Researcher: The target is a thermonuclease family protein from Methylobacteriaceae.

Target sequence: GETVPATAVPPPAPPAPIPSNAGPEVRGVPEVVDTGTLTIRGRTVRLLGVVGEGGALARQLARYLRRREVVCSGDTEMRCRLDGDDLAALIVTAGGARATEDAPPDLVEAEDQARAERAGLWQRER

Starting binder: SALEDAERGLREFGEAVERGIPITLPETNKVVYKLAALRKEDPAAYYDAMRRIEAKGEEGSKPFASLYRHAKVPEALNQ

Folding the sequences together gives this model.
């Protein structure tokens, strides 16, 4: 298992990790409600900092996550990890979801990159 | 060309990993988008690159494993 998102585990100090363990953990193979909302073991999990998309993007995300376990922590909105990578960051990078107005800075930056690259939902954005 | 851009990006990524330089999400994403462009222009080269990335991750490189996971999402969402 890996703990940090897209970053290496080098001897120097790693990039600031995503805060975790603010509340009870939810672990399991998710069902995708939309690109910002999952169901894990029957519990609805809303991804922190993300505005989800339905339709084809949600179905394609579900195929990507099929048989893959995620670990989520938080309260009303949760941070989820897939093999140590921040799931919200993975989705936003691909243009699969929007960042909320008050999303964590790394998600805002990932959205900016996805927009500039016209990834996913930004392909059709005016 | 998209192949030249992707190969340069992967080379720079690998050099940073070898030097122990922390890899940030923006740096990972730069390579992800170059791979996405490669997929459009030369799918065979894309799959060859992805196999090399996956292999490095399986050999124990966490940054390459993470790069692979990030690069696979655009592939999945844009098919």
């Amino acid at each position: 298992g890996e703990t940090v998102p897209a970053t290496a585990v080098p001897p120097p100090a790693p990039p600031a990790p995503i805060p975790s363990n603010a509340g009870p953990e939810v672990r399991g193979v998710p069902e995708v409600v939309d690109t910002g909302t999952l169901t894990i073991r029957g519990r609805t999990v809303r991804l922190l900092g993300v505005v989800g998309e339905g339709g084809a993007l949600a179905r394609q995300l579900a195929r990507y996550l099929r048989r893959r376990e995620v670990v989520c922590s938080g309260d009303t909105e949760m941070r989820c990890r897939l093999d140590g990578d921040d799931l919200a960051a993975l989705i936003v990078t691909a243009g699969g979801a929007r960042a909320t107005e008050d999303a964590p800075p790394d998600l805002v930056e990932a959205e900016d990159q996805a927009r500039a690259e016209r990834a996913g939902l930004w392909q059709r954005e005016r | 060309s998209a192949l030249e851009d992707a190969e340069r990006g992967l080379r720079e990524f690998g050099e940073a990993v070898e030097r122990g330089i922390p890899i940030t999400l923006p740096e990972t994403n730069k390579v992800v988008y170059k791979l996405a462009a490669l997929r459009k222009e030369d799918p065979a080269a894309y799959y060859d690159a992805m196999r090399r990335i996956e292999a490095k991750g399986e050999e124990g490189s966490k940054p390459f494993a993470s790069l692979y996971r990030h690069a696979k999402v655009p592939e999945a969402l844009n098919q």

Modeller: All structures and effects on binding here are a model's predictions, not measured results.

Researcher: I only have budget for variants predicted to improve binding. Does His70 to Tyr qualify?

Modeller: It qualifies; predicted binding goes up. On the binder's fourth helix, His70 rests against the target's Asp85 and Leu90. Tyrosine keeps those contacts and also reaches Ala89 and Thr93, so the larger ring probably covers more of that target helix. This becomes the running best.

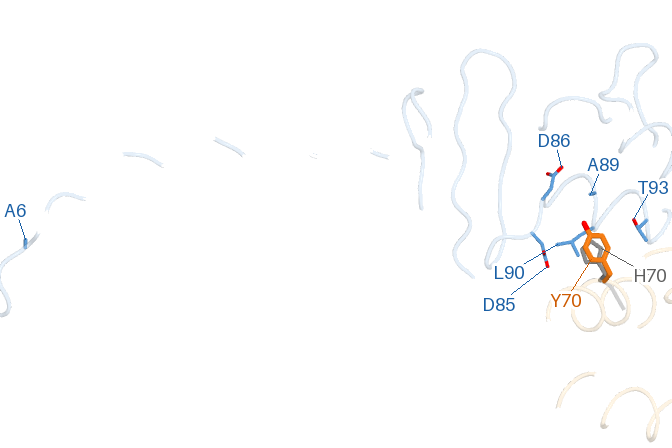
His70 to Tyr beside the target's Asp85, Ala89, Leu90 and Thr93, with the old side chain gray, the new one orange and target residues blue. Throughout, dashed lines are the polar contacts of just the one model drawn; some don't hold up in repeat predictions, and the text doesn't count them.

Researcher: Would the binder be expected to bind better or worse after Lys30 to Arg?

Modeller: Worse, apparently. Lysine and arginine are both positive, and from this spot on the binder's second helix each only grazes the target's Gln113. The contacts don't explain the drop. Lys30 stays.

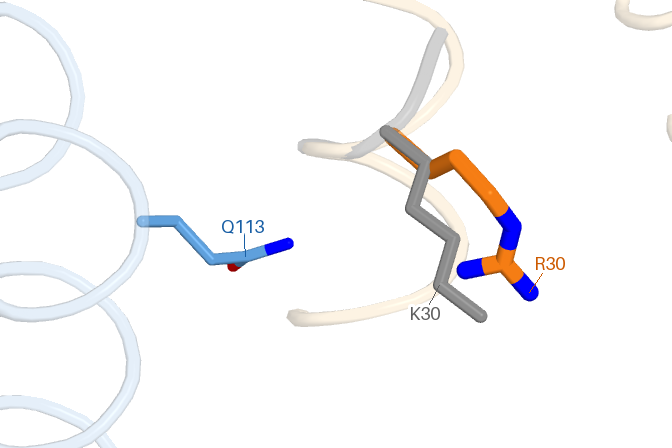
Lys30 to Arg near the target's Gln113.

Researcher: How does Pro26 to Lys, together with Asp48 to Glu, change predicted affinity?

Modeller: Probably lowers it. Pro26, in the binder's second helix, lies against the target's Glu109 and hydrogen-bonds through its backbone to Gln113. Lysine preserves all that and adds a salt bridge to Glu109. Binder position 48, in the third helix, has no lasting target contact either way. Exposed salt bridges often add little, and proline's rigidity may matter, but neither edit can be blamed alone. Both are dropped.

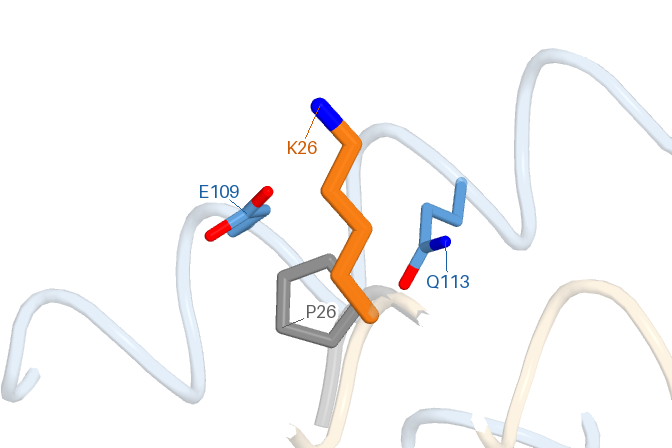
Pro26 to Lys beside the target's Glu109 and Gln113.

Researcher: In your view, is Glu59 to Gln a gain or a loss for predicted binding?

Modeller: Seemingly neither; a wash. The edit removes a charge from the binder's third helix, where neither side chain makes steady contact with the target. The running best is unchanged.

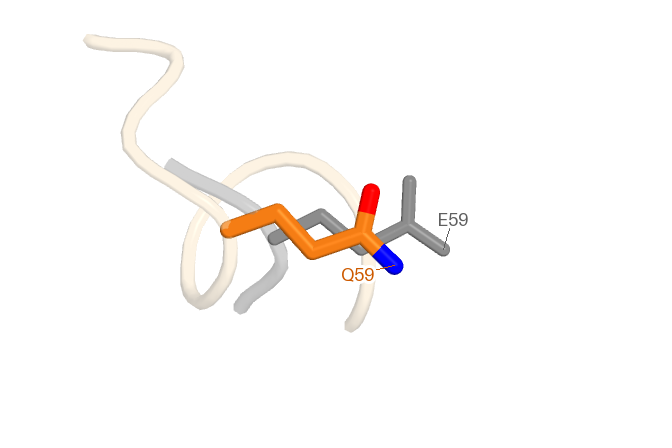
Glu59 to Gln, with no target residue close enough to draw.

Researcher: Label the Val32 to Phe variant as a predicted gain, loss or neutral for binding.

Modeller: Loss, and a large one. Val32, on the binder's second helix, only brushes the target's Thr93. With phenylalanine, the binder can't be placed on the target with confidence. A light contact need not mean spare room: the ring may crowd the interface or the binder's own helices.

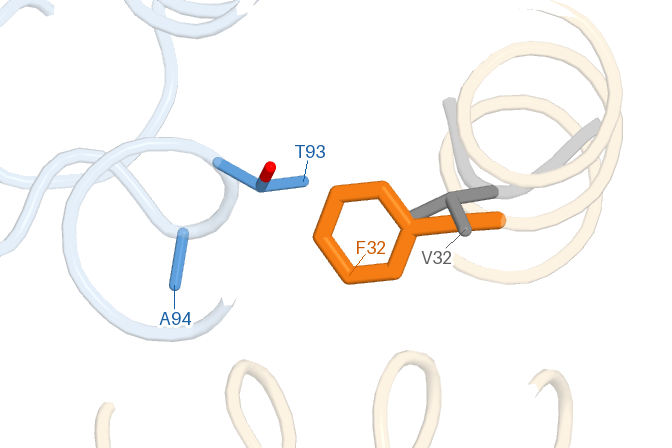
Val32 to Phe near the target's Thr93 and Ala94.

Researcher: Ser66 to Arg with Arg69 to Phe: keep or toss, going by predicted binding?

Modeller: Toss; it worsens sharply. From the binder's fourth helix, Ser66 hydrogen-bonds to the target's Asp85, while Arg69 forms a salt bridge with that aspartate and leans on Asp83. The variant docks differently, with Phe69 against the target's Gln60, Leu61, Tyr64 and Ala94, and Arg66 just skimming Tyr64 and Leu90. Losing the hold on that acidic loop plausibly lets the binder shift, though the edits can't be judged separately.

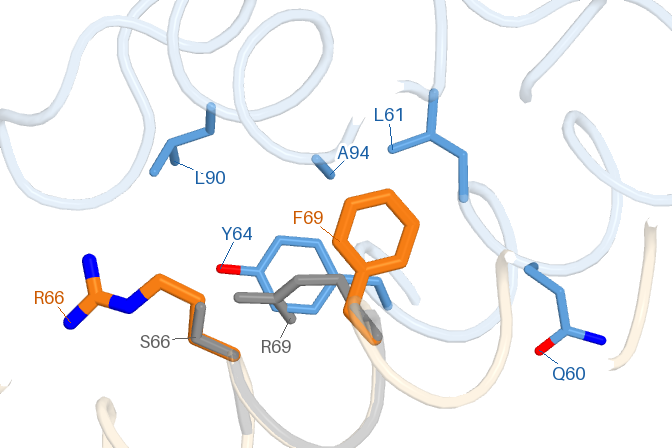
Ser66 to Arg and Arg69 to Phe, with the binders superposed, near the target's Gln60, Leu61, Tyr64, Leu90 and Ala94.

Researcher: Does Tyr70 to Phe qualify for my budget?

Modeller: It doesn't; predicted binding goes far down. Phenylalanine touches the same target residues, Asp85, Ala89, Leu90 and Thr93, and the binder even adds contacts from Leu25 to the target's Asp106 and from Leu77 to Ala94. Tyrosine's hydroxyl may suit the polar edge of this patch, but it has no predicted hydrogen bond to the target, so the contacts leave the loss unexplained.

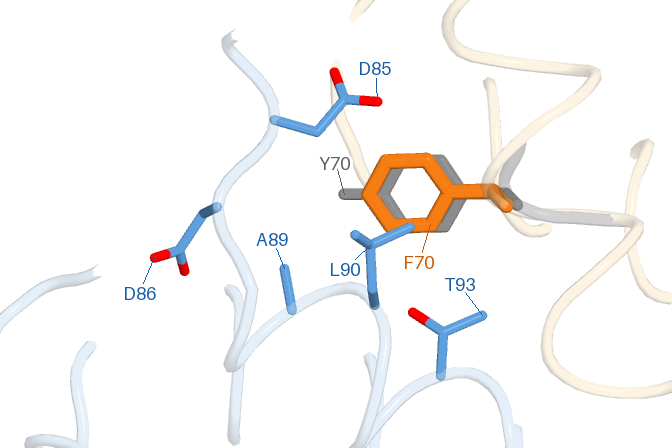
Tyr70 to Phe among the target's Asp85, Asp86, Ala89, Leu90 and Thr93.

Researcher: Should binding be better or worse after Val73 to Glu?

Modeller: Much worse, by the prediction, and no reliable docking emerges. Val73, on the binder's fourth helix, sits against the target's Tyr64, Leu90 and Ala94. That patch is largely hydrophobic, and burying a carboxylate there would likely cost it its water without supplying a partner.

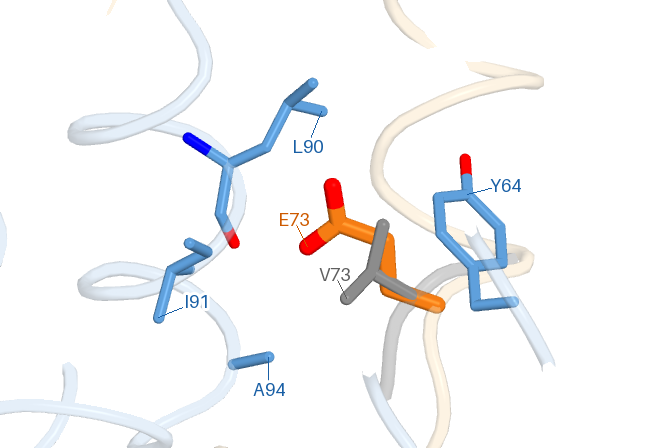
Val73 to Glu, overlaid on the running best, by the target's Tyr64, Leu90, Ile91 and Ala94.

Researcher: What does Leu25 to Val do to predicted affinity?

Modeller: Probably lowers it a lot. Leu25, on the binder's second helix, lightly touches the target's Ala89, Thr93, Asp106 and Ala110. Valine only brushes Thr93 and Gln113, while elsewhere binder Leu77 picks up the target's Ala94. Valine is shorter and less comfortable in a helix, so both reach and helix stability may suffer.

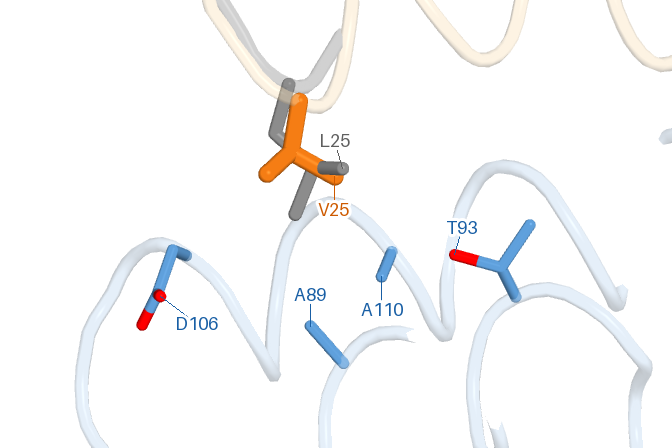
Leu25 to Val near the target's Ala89, Thr93, Asp106 and Ala110.

Researcher: Do you expect Tyr33 to Trp to be a gain or a loss for binding?

Modeller: Seemingly a heavy loss. Tyr33, also on the binder's second helix, hydrogen-bonds to the target's backbone at Thr93 and Ala114 and lies against Gln113, Ala114 and Glu117. Tryptophan touches Ala94, Gln113, Glu117 and Ala119 but makes none of those bonds. Binder Leu77 gains the target's Ala94, yet Pro26 lets go of Glu109, and both Pro26 and Asn29 lose their hydrogen bonding to Gln113. The bulkier ring seems to dislodge this helix.

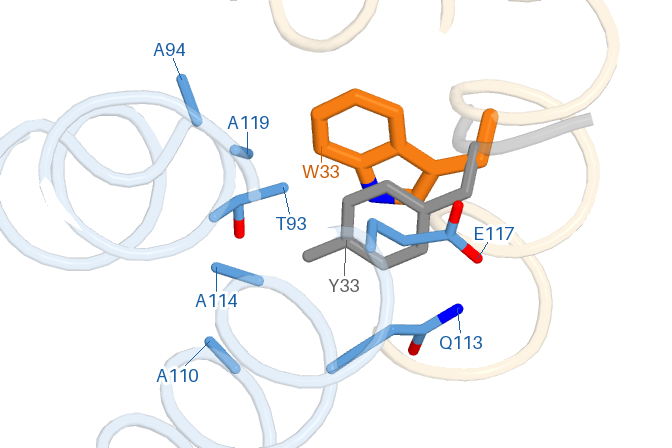
Tyr33 to Trp among the target's Thr93, Ala94, Gln113, Ala114, Glu117 and Ala119.

Researcher: Label Val32 to Ile plus Leu77 to Tyr: predicted gain, loss or neutral?

Modeller: A large loss, with no trustworthy placement of the binder. In the running best, Val32 is marginally in touch with the target's Thr93, and Leu77, at the end of the fourth helix, rests on the target's Gln60. Both edits add bulk, so crowding is plausible, but either could be responsible.

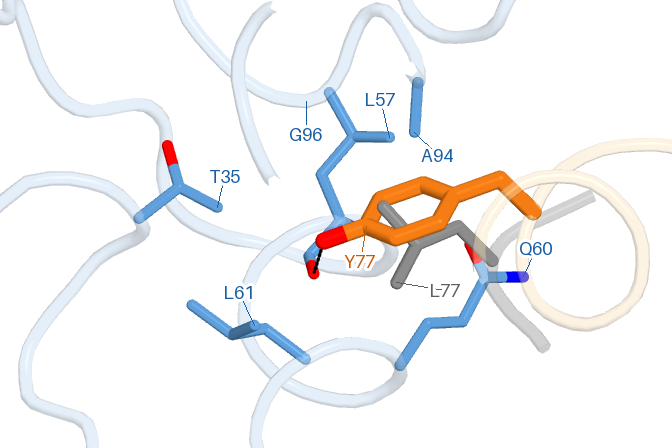
Leu77 to Tyr near the target's Leu57, Gln60, Leu61 and Ala94.

Researcher: Keep or toss Ser66 to Arg with Val73 to Trp?

Modeller: Toss; predicted binding is far worse, and the docking becomes uncertain. The binder gives up the serine that hydrogen-bonds to the target's Asp85 and the compact valine against Tyr64, Leu90 and Ala94. Tryptophan may be too big for that patch. Still, Arg66 appears in the earlier losing pair too, so the blame can't be assigned.

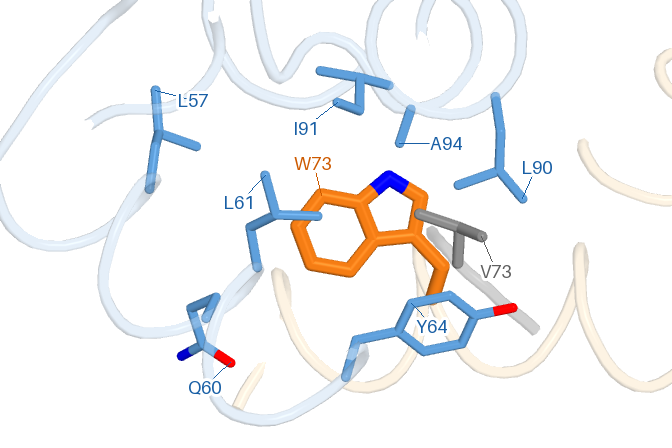
Val73 to Trp near the target's Leu61, Tyr64, Leu90 and Ala94.

Researcher: Does Asn29 to Asp earn a place in the budget?

Modeller: It doesn't; predicted binding drops steeply, leaving no convincing complex. Asn29, on the binder's second helix, nestles against the target's Thr93 and Gln113 and hydrogen-bonds to both. Aspartate has nearly the same shape, but its side chain can't donate a hydrogen bond, and its charge is probably unwelcome near the target's Glu109 and Glu117.

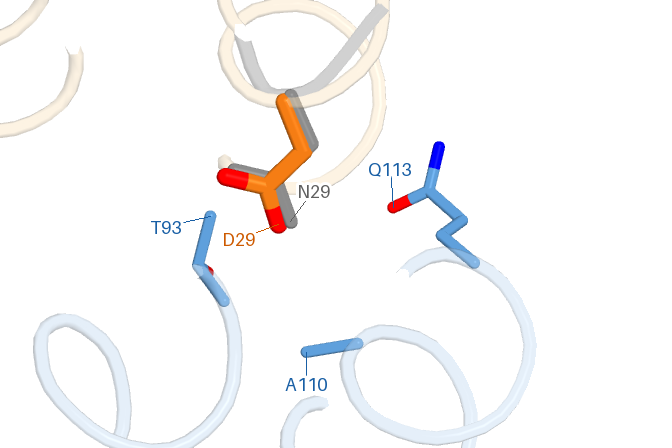
Asn29 to Asp, overlaid on the running best, beside the target's Thr93, Ala110 and Gln113.

Researcher: Is predicted binding better or worse with Tyr33 to Phe and Tyr70 to Gly together?

Modeller: Far worse, and the binder's position is no longer dependable. Phe33 lacks the hydroxyl that bonds to the target's backbone at Thr93 and Ala114. Gly70 removes the ring covering the target's Ala89 and Leu90, and glycine tends to loosen helices. Either edit might be enough.

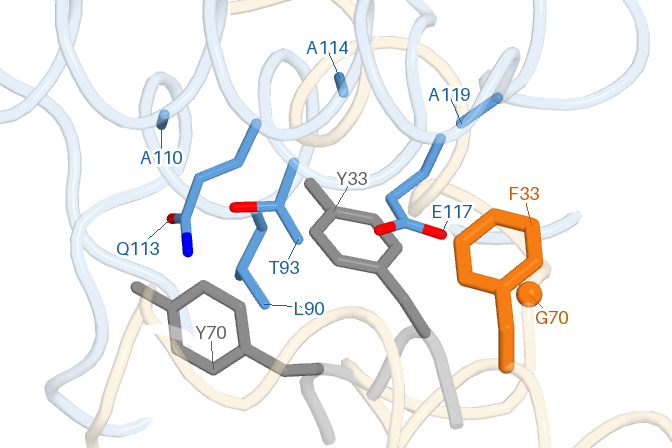
Tyr33 to Phe and Tyr70 to Gly, overlaid on the running best, near the target's Leu90, Thr93, Gln113, Ala114 and Glu117.

Researcher: How does Tyr70 to Gln change the expected affinity?

Modeller: Probably lowers it greatly; no binding arrangement is predicted with confidence. Glutamine is polar but flexible, and presumably can't replace the broad, flat face that tyrosine lays on the target's Asp85, Ala89, Leu90 and Thr93.

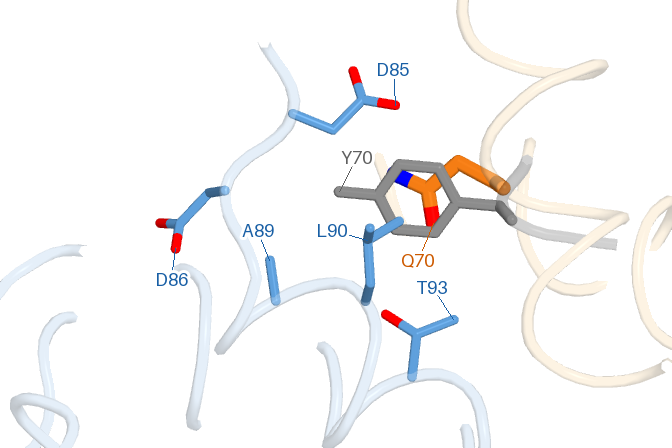
Tyr70 to Gln by the target's Asp85, Ala89, Leu90 and Thr93.

Researcher: And Tyr70 to Arg, a predicted gain or loss?

Modeller: Seemingly a big loss. Arginine leaves tyrosine's patch and forms a salt bridge with the target's Glu117. Meanwhile binder Pro26 loses the target's Glu109 and Gln113, and Asn29 its hydrogen bond to Thr93. The new charge pair apparently comes at the expense of the second helix's fit.

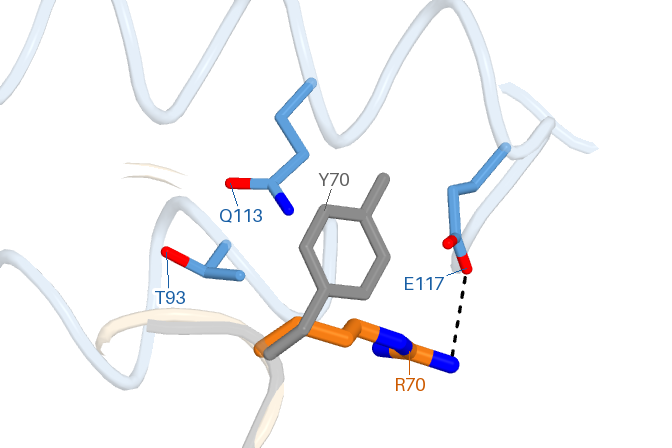
Tyr70 to Arg, with the binders superposed, near the target's Thr93, Gln113 and Glu117.

Researcher: Label Asp48 to Glu with Pro74 to His as gain, loss or neutral for predicted binding.

Modeller: Gain, and a large one. Binder Glu48 still has no steady target contact, and His74, in the fourth helix, meets the target's Ala94 as proline does. Around it, binder Arg69 gains the target's Leu90 and Leu77 gains Ala94, while Val73 slips off Ala94. Removing a proline may let the helix settle better, but neither edit is tested alone. Both enter the running best.

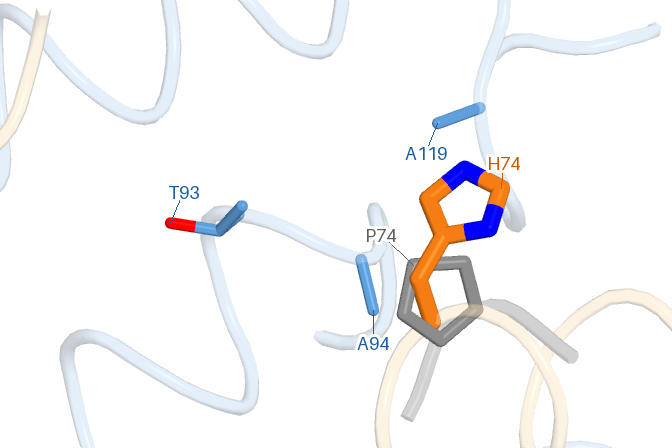
Pro74 to His near the target's Thr93, Ala94 and Ala119.

Researcher: Lys30 to Met: keep or toss?

Modeller: Either; predicted binding is about the same. Like lysine, methionine only skims the target's Gln113, so a positive charge at this binder position seems dispensable. The running best retains lysine.

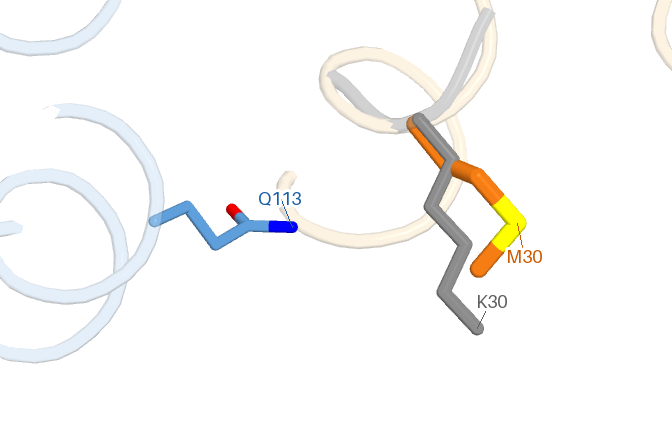
Lys30 to Met near the target's Gln113.

Researcher: Which design comes out best overall?

Modeller: The one carrying His70 to Tyr, Asp48 to Glu and Pro74 to His. It is predicted to bind far better than the starting binder, with a confidently modelled interface.

Final binder: SALEDAERGLREFGEAVERGIPITLPETNKVVYKLAALRKEDPAAYYEAMRRIEAKGEEGSKPFASLYRYAKVHEALNQ

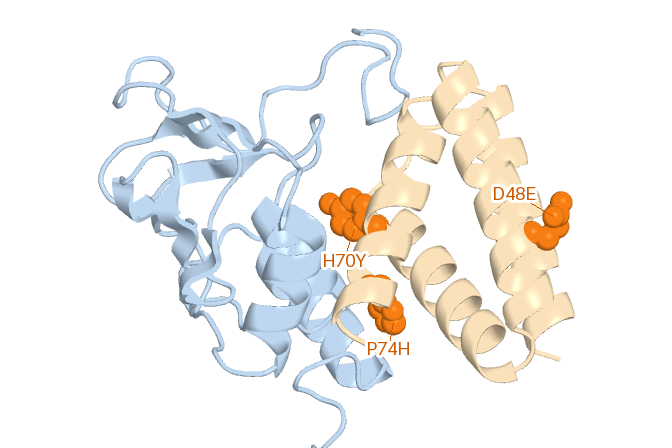
The whole final complex, with the target pale blue, the binder pale orange and side chains that differ from the start as orange spheres.

Researcher: What does this target want from a binder?

Modeller: The predictions favor two helices meeting the target's helical stretch from Ala89 to Ala94. On the binder's second helix, they favor Asn29 as a neutral hydrogen-bonding partner for the target's Thr93 and Gln113, and Tyr33 with its hydroxyl reaching the target's backbone. Leucine does better than valine at 25, and valine better than phenylalanine at 32. Pro26 sits against the target's Glu109.

On the binder's fourth helix, small, polar Ser66 and positive Arg69 hold the target's acidic loop at Asp85. Position 70 favors tyrosine over histidine, and strongly over phenylalanine, glutamine or arginine. Compact, hydrophobic Val73 lies on the target's Tyr64 and Leu90, and Leu77 on Gln60, Leu61 and Ala94. His74 is favored in combination with Glu48.

The predictions argue against negative charge at binder positions 29 and 73, extra bulk at 32 and 33, and trading an established fit for a new salt bridge. Even seemingly conservative edits can carry a large predicted cost on this surface.